The target was a transthyretin/hydroxyisourate hydrolase domain-containing protein from Francisella philomiragia, and the sequence used may represent a single domain of it. Its binding site lay mainly on β-strands, where hydrophobic side chains were interspersed with serines and histidines. A minibinder of 91 residues was varied against this site, with each round of replacements made on the best design so far, termed the reference. All structures and outcomes described here were computed, and none rests on a measurement of affinity.

Target sequence: MNLISCHILDSTFGKNASEIRVTLRSLNDNEQIFVTNATSDGRIKESFESQENQLFELNIASNDFLKECSNMDFSIIPDIPIKFMTKKQNSHYHFSVVFSPSSYSVISVVSDL

Starting binder sequence: GILKVELTEGNKREIKRFLESETRAELKVYSPKRDRIYTVFLRREGNIVYIGVDTNKPIRLITTLGDDLEENVKFLAVVVAVVIEEVDRFQ

Predicted complex (target, then binder):
Amino acid sequence: MNLISCHILDSTFGKNASEIRVTLRSLNDNEQIFVTNATSDGRIKESFESQENQLFELNIASNDFLKECSNMDFSIIPDIPIKFMTKKQNSHYHFSVVFSPSSYSVISVVSDL
Amino acid sequence: GILKVELTEGNKREIKRFLESETRAELKVYSPKRDRIYTVFLRREGNIVYIGVDTNKPIRLITTLGDDLEENVKFLAVVVAVVIEEVDRFQ
């Protein structure tokens, strides 16, 4: 049993990406694990199962958020994909994500708790 | 604010100078949670920025910049603040 969590921030307005859509997918078999919306604080927390060395992609719907929440239609980044591999020694995968219309940064923290 | 760590106007001016003309910079960033000043190292190769911190567990981060200077200043200010808050969680 693994835990994935995020804190997602919109640097353009200096605010949490409230209710931004986040999808987790297994790349090995193209299975959607979950689709969720972040909290009002721009956070998600979900449990998921994996095999050793399983590939996943976390997708953050940043462009839809910018269109809906800031009425911005000039972003060149359609979404933010974060590809990661699970390891048996790690059980918690945390991603802090900061984005703008033209850039994003991902800060990862992984632990075995 | 959405983060307890906030970059000063002086920090933002240093980021702007870095983005305009320099390939290396150091920022002094105060963290209220630890009552500590961290040194944040910035290094740039074109639009790619490397970020480091002077902790016992340095975090290296690579980010790609867009074309707009003021957008990039806001972006990096938030990125640096997030990095320090993650470092604080390790302490």

In the starting model, the binder's second helix laid F75, V78, V79 and V82 across a target surface that included L9, V98, S105 and I107. On either side of this patch, binder E71 hydrogen-bonded to target S100 and S102, and binder E86 to target S96. The binder's fourth strand also reached the site, with L61 resting against target I107.

The first round, K74R, left computed binding essentially unchanged, and the starting design remained the reference. Both lysine and arginine at this position in the second helix only grazed target S11 and T12, so the replacement preserved a positive charge at the margin of the interface.

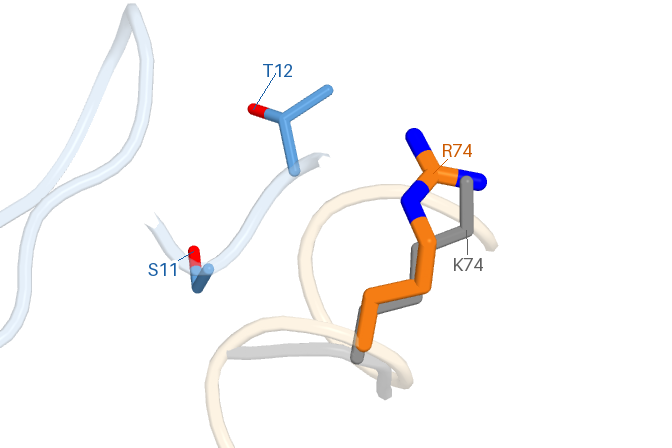
Binder replacement K74R is shown near target S11 and T12, with the old side chain in gray, the new one in orange and the target residues in blue. These views use one predicted model apiece and draw its polar contacts as dashes; the text goes by what most predictions agree on, which may be fewer bonds.

I2F/V79D was predicted to weaken binding severely and was discarded. Binder I2 had been a peripheral loop residue, whereas V79 had rested on target V98 and S105. The variant could not be placed reliably on the target. Burying a charged aspartate in place of valine was a plausible cause, although this round alone could not separate the two replacements.

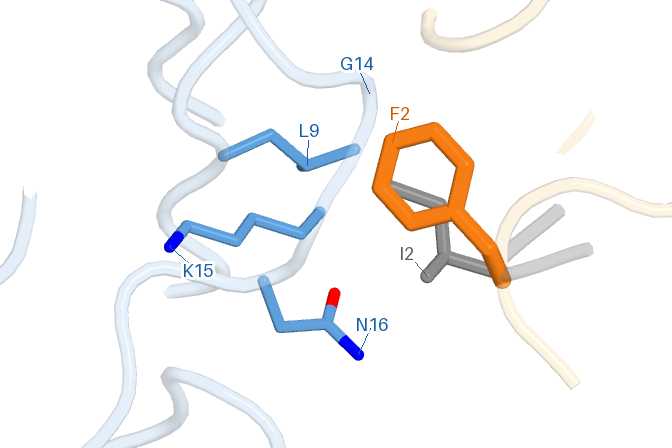
Binder replacement I2F is shown with target L9, G14, K15 and N16.

With I2F alone, computed binding went up, and the variant became the reference. Where isoleucine had only brushed target G14 and N16, phenylalanine lay against L9, G14, K15 and N16, and binder K74 also settled against target T12. The larger ring presumably covered surface that isoleucine could not reach. This result also pointed to V79D as the source of the preceding loss.

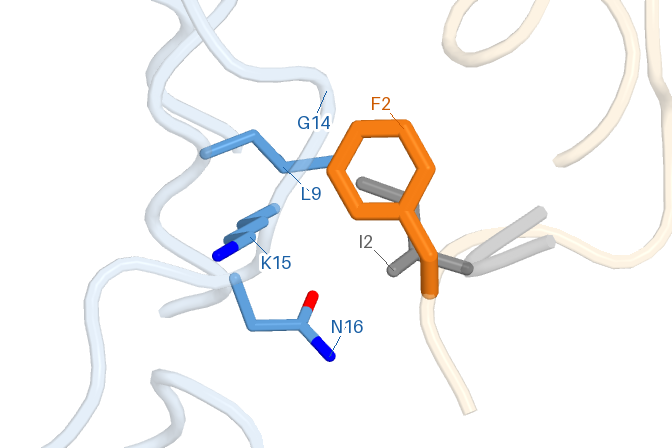
Target L9, G14, K15 and N16 are drawn around binder replacement I2F.

F2E made the design less likely to bind, by the model, and phenylalanine was retained. Glutamate kept only a glancing contact with target N16. A new backbone hydrogen bond from binder G1 to target D41 apparently did not make up for the lost packing of the ring.

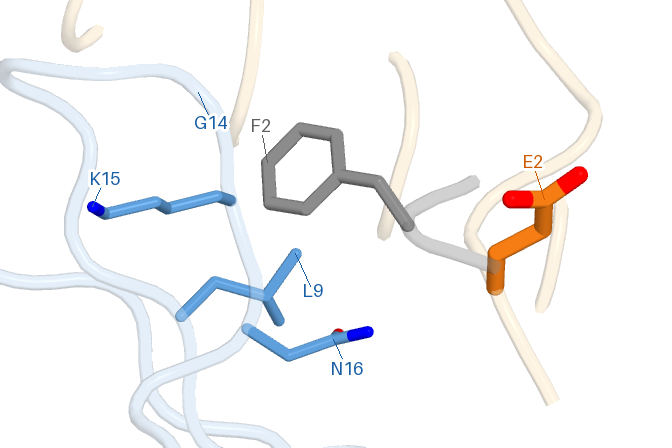
Binder replacement F2E appears beside target L9, G14, K15 and N16.

T63Y, in the fourth strand, was predicted to destabilize the complex greatly and was rejected. Threonine had made only light contact with target Y104 and S105, and the tyrosine variant had no dependable binding arrangement. The contacts therefore did not explain the loss, though a bulky ring may have lacked room so close to the target's strand.

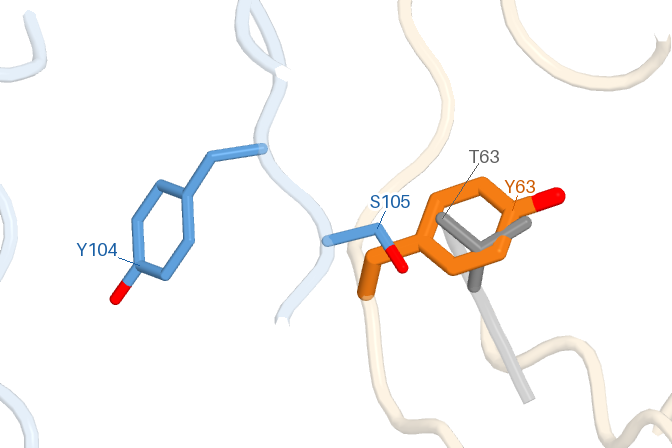
Binder replacement T63Y is shown with target Y104 and S105.

Computed binding fell steeply with F75P/E86T, leaving the reference unchanged. Binder F75 had been nestled among target S11, V98, F99, S103, Y104 and S105, while binder E86 had hydrogen-bonded to target S96. No reliable complex emerged for the variant. Proline both removes the aromatic ring and tends to disrupt a helix, making it a likely contributor, but its effect was not isolated.

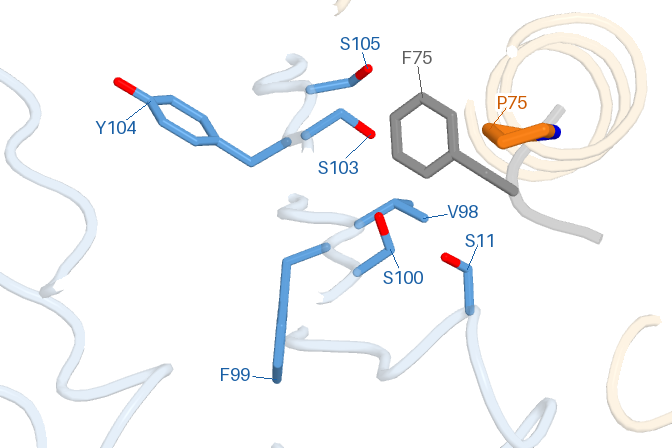
Binder replacement F75P is shown among target S11, V98, F99, S100, S103, Y104 and S105.

By the model, F75W/V78L left the binder far less likely to bind, and it was not kept. The original residues had occupied adjacent helical turns, with V78 against target L9, S11 and V98. Both replacements preserved hydrophobicity while adding bulk, yet the binder's placement became uncertain. One or both side chains may have been too large for a closely fitted surface.

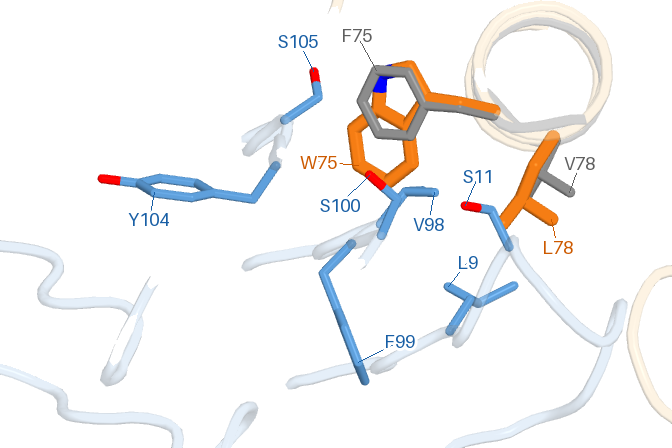
The F75W/V78L variant is laid onto the earlier design's pose, beside target L9, S11, V98, F99, S100, Y104 and S105.

The next round, F2T, was predicted to weaken binding and was set aside. Like glutamate, threonine merely skimmed target N16 and gave up the contacts with L9, G14 and K15. Since a neutral residue also fared worse, the loss of the large nonpolar ring was a better common explanation than charge.

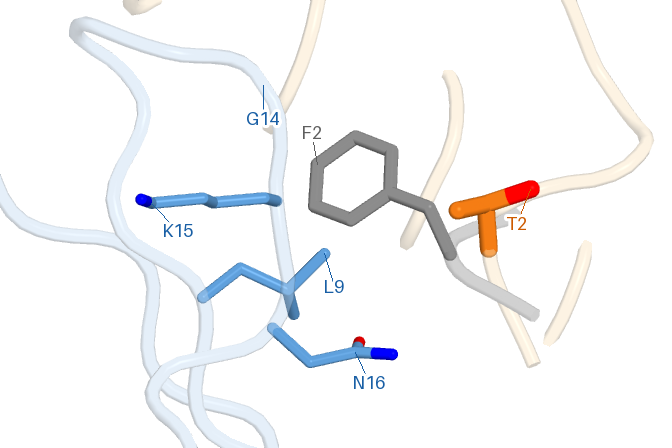
Binder replacement F2T is drawn with target L9, G14, K15 and N16.

E71K/R89G sent computed binding sharply down and was dropped. Binder E71 had hydrogen-bonded to target S100 and S102 and lain against P101, whereas binder R89 had no persistent partner in the reference. The variant yielded no trustworthy structure of the complex. Lysine cannot accept hydrogen bonds as glutamate does, and glycine can loosen a helix, so either replacement could have contributed.

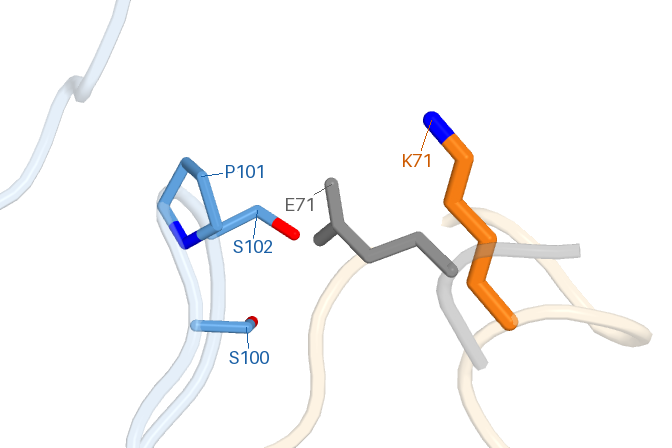
Binder replacement E71K is shown beside target S100, P101 and S102.

V82M was predicted neither to strengthen nor to weaken binding appreciably, so valine stayed. Methionine kept the contacts with target V98 and I107 and exchanged L9 for S96, while binder K74 lost its contact with target T12. This helical position seemed able to accommodate a longer, flexible hydrophobic side chain without benefiting from it.

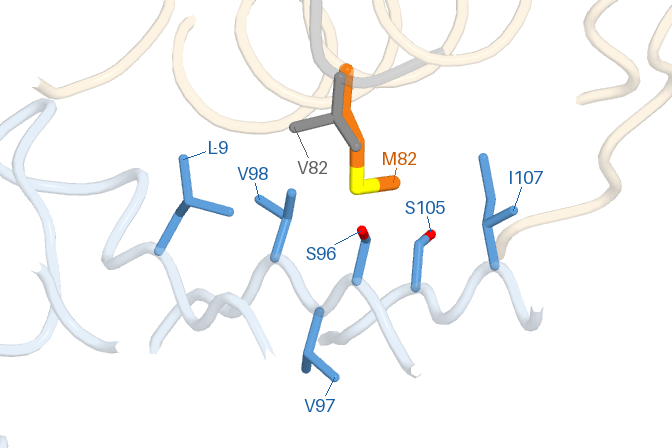
Target L9, S96, V97, V98, S105 and I107 are drawn around binder replacement V82M.

For F2S/D88A, the prediction was a greatly destabilized complex, and the reference stood. Serine removed the ring that had covered target L9 and G14 through N16, while binder D88 had made no lasting contact with the target. The variant's position could not be established. The direction agreed with the earlier losses of F2, but the contacts did not explain the greater severity, and a contribution from D88A remained possible.

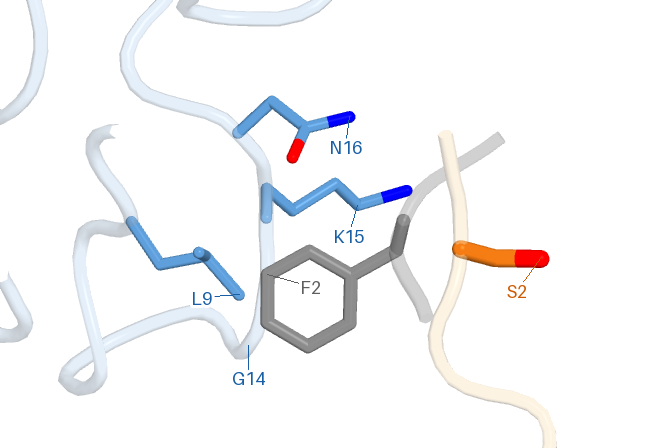
Binder replacement F2S appears with target L9, G14, K15 and N16.

L61A was predicted to strengthen binding greatly and gave the new reference. Alanine still touched target I107, as leucine had, but its neighbors in the fourth strand gained contacts. Binder R60 and I62 formed backbone-to-backbone hydrogen bonds with target S108 and V106, respectively, and binder I59 met target V109. Meanwhile, binder G1 and F2 lost contacts with target N16, and binder L3 drew away from target L9. The smaller side chain probably let the binder's strand approach closely enough to pair more fully with the target's, outweighing the losses near the binder's N-terminus.

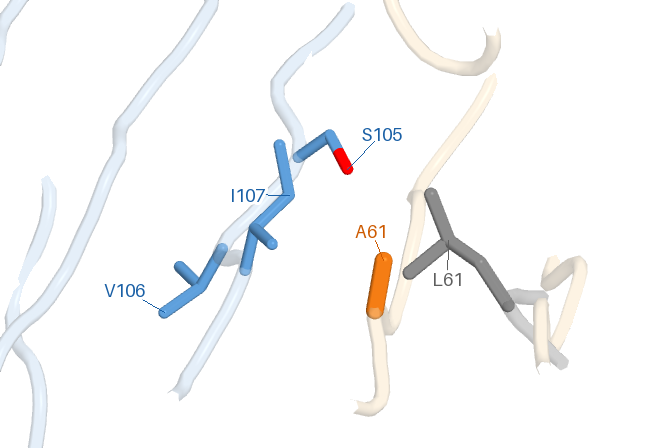
Binder replacement L61A is shown with target S105, V106 and I107.

With L65H, the design was much less likely to bind, by the model, and leucine was kept. In this loop, leucine had scarcely reached target S102 and S103, whereas histidine leaned on S102 and made a backbone hydrogen bond to S103. The N-terminal contacts returned, but binder I59, R60 and A61 lost their respective interactions with target V109, S108 and I107. The local gain thus appeared to come at the expense of the strand pairing.

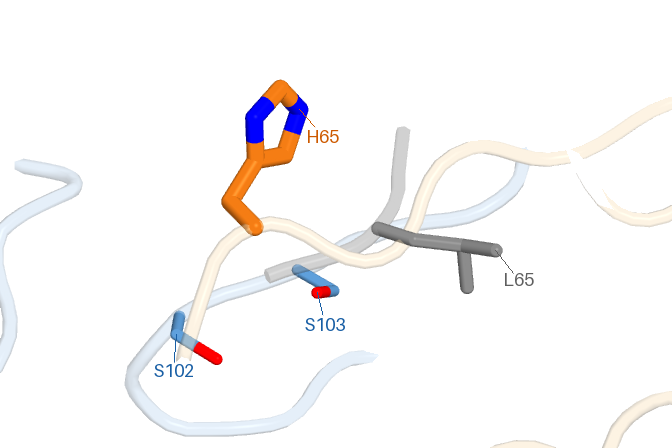
Binder replacement L65H is drawn beside target S102 and S103.

Computed binding went down with L3F/E86D, which was not carried forward. Phenylalanine made fuller contact with target L9 than leucine had. The shorter aspartate kept a hydrogen bond to target S96 but lost glutamate's packing there and its bond to target H94, and binder T64 no longer rested on target Y104. The decline could not be assigned to either replacement alone.

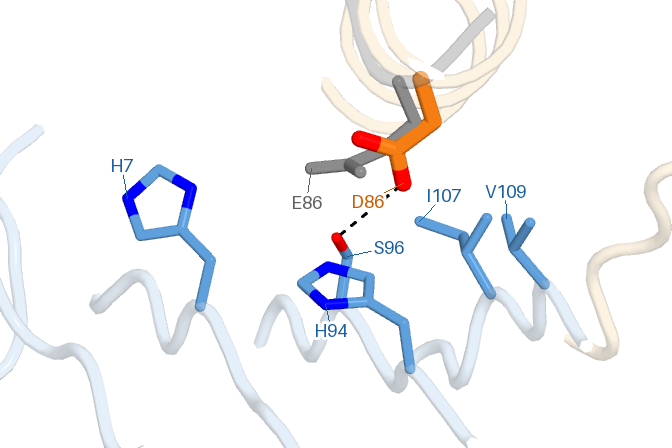
Binder replacement E86D is shown among target H7, H94, S96, I107 and V109.

K57L/T64V was predicted to stabilize the complex, and both replacements entered the reference. In the loop before the fourth strand, leucine reached target V109, where lysine had found no consistent partner. Valine preserved threonine's backbone pairing and packing with target Y104, and the backbone of binder I62 gained a hydrogen bond to target S105. Added nonpolar surface at either end of the strand may have secured the pairing, but neither replacement was tested separately.

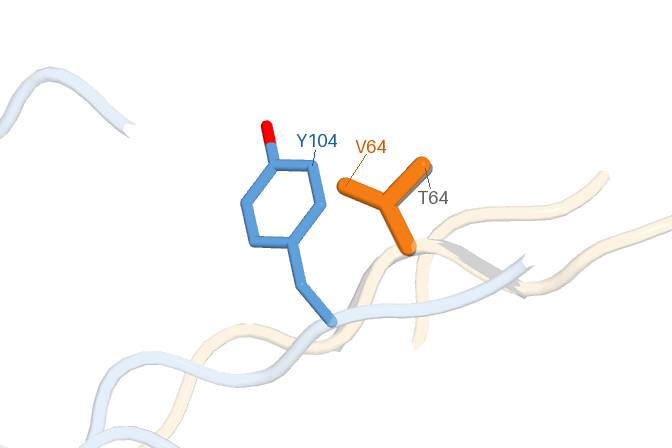
Binder replacement T64V is shown next to target Y104.

R60H left the design about as likely to bind as before, by the model, and arginine was retained. Both residues made the same backbone hydrogen bond with target S108, consistent with a position that contributed through its main chain more than its side chain.

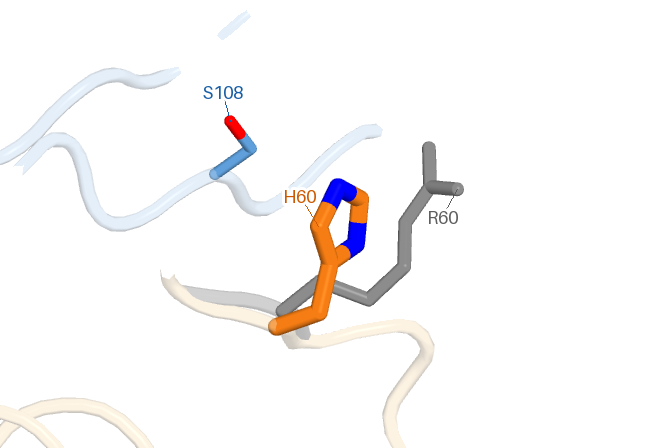
Binder replacement R60H appears beside target S108.

Computed binding held level with G1T, and the reference was kept. Neither glycine nor threonine engaged the target in a sustained way, which probably accounted for the tolerance at the tip of the chain.

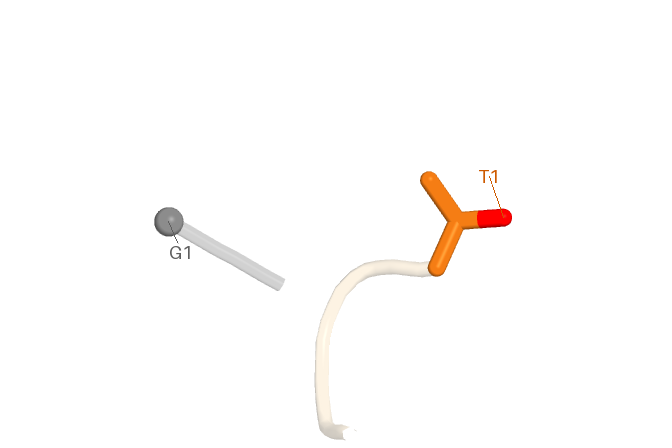
Binder replacement G1T is shown with the old binder laid onto the new pose and no target residue near enough to be drawn.

I62M had little effect on the predicted stability of the complex and was not adopted. Methionine reproduced isoleucine's backbone hydrogen bonds with target S105 and V106. As at binder position 60, these interactions did not appear to require the original side chain.

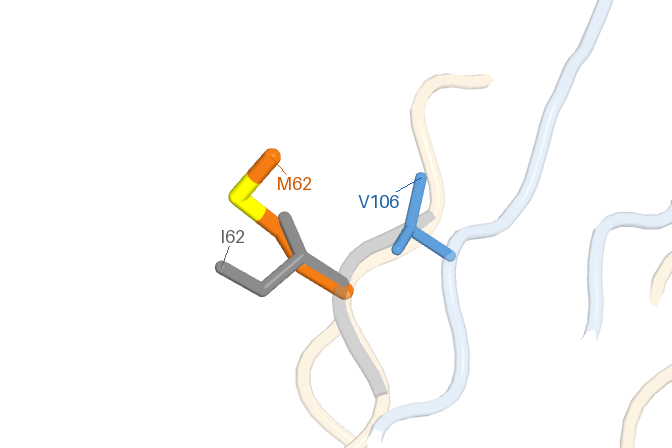
Binder replacement I62M is drawn with target V106.

E86L left the predicted strength of binding much the same, so glutamate remained. Leucine gave up the hydrogen bonds to target H94 and S96 and instead lay against H94 and I107. Nonpolar packing apparently compensated, suggesting that these hydrogen bonds were not indispensable.

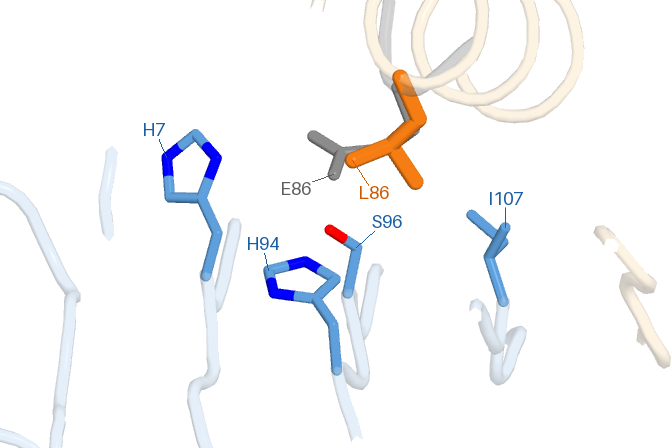
Binder replacement E86L is shown with target H7, H94, S96 and I107.

The best design overall carried I2F/K57L/L61A/T64V. It was predicted to bind far more strongly than the starting design, and its interface was modelled with confidence.

Final binder sequence: GFLKVELTEGNKREIKRFLESETRAELKVYSPKRDRIYTVFLRREGNIVYIGVDTNLPIRAITVLGDDLEENVKFLAVVVAVVIEEVDRFQ

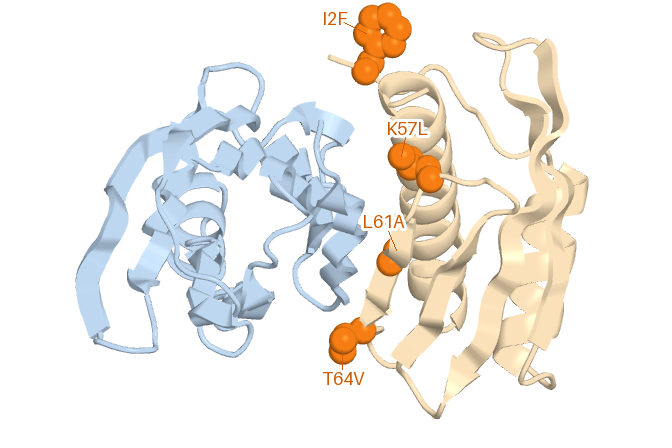
The whole final complex is shown with the target in pale blue, the binder in pale orange and the side chains that differ from the start as orange spheres.

Taken together, the predictions favored a binder that paired a strand with target Y104 through S108 and laid a helix over the adjoining surface. Binder positions 60, 62 and 64 supplied the backbone pairing and tolerated the side chains tried there, while the clearest gain came from a small residue, alanine, at position 61 against target I107. Leucine at binder position 57 and valine at 64 were favored as a pair. On the helix, the preferred arrangement kept binder F75 in its broad contact around target V98 and Y104, valine at 78 and 79, and valine or methionine at 82. Binder position 86 accepted either a hydrogen-bonding glutamate or a nonpolar leucine, and binder F90 rested on target H92, H94 and V109. Phenylalanine was preferred at binder position 2, although that comparison preceded the fuller strand pairing and the ring was not among the final design's main contacts.

The predictions disfavored small polar or acidic residues at binder position 2, tyrosine at 63, histidine at 65 and aspartate at 79. Less certainly, because the replacements came in pairs, they also argued against proline at 75, extra bulk at 75 and 78, charge reversal at 71, and phenylalanine at 3 combined with aspartate at 86.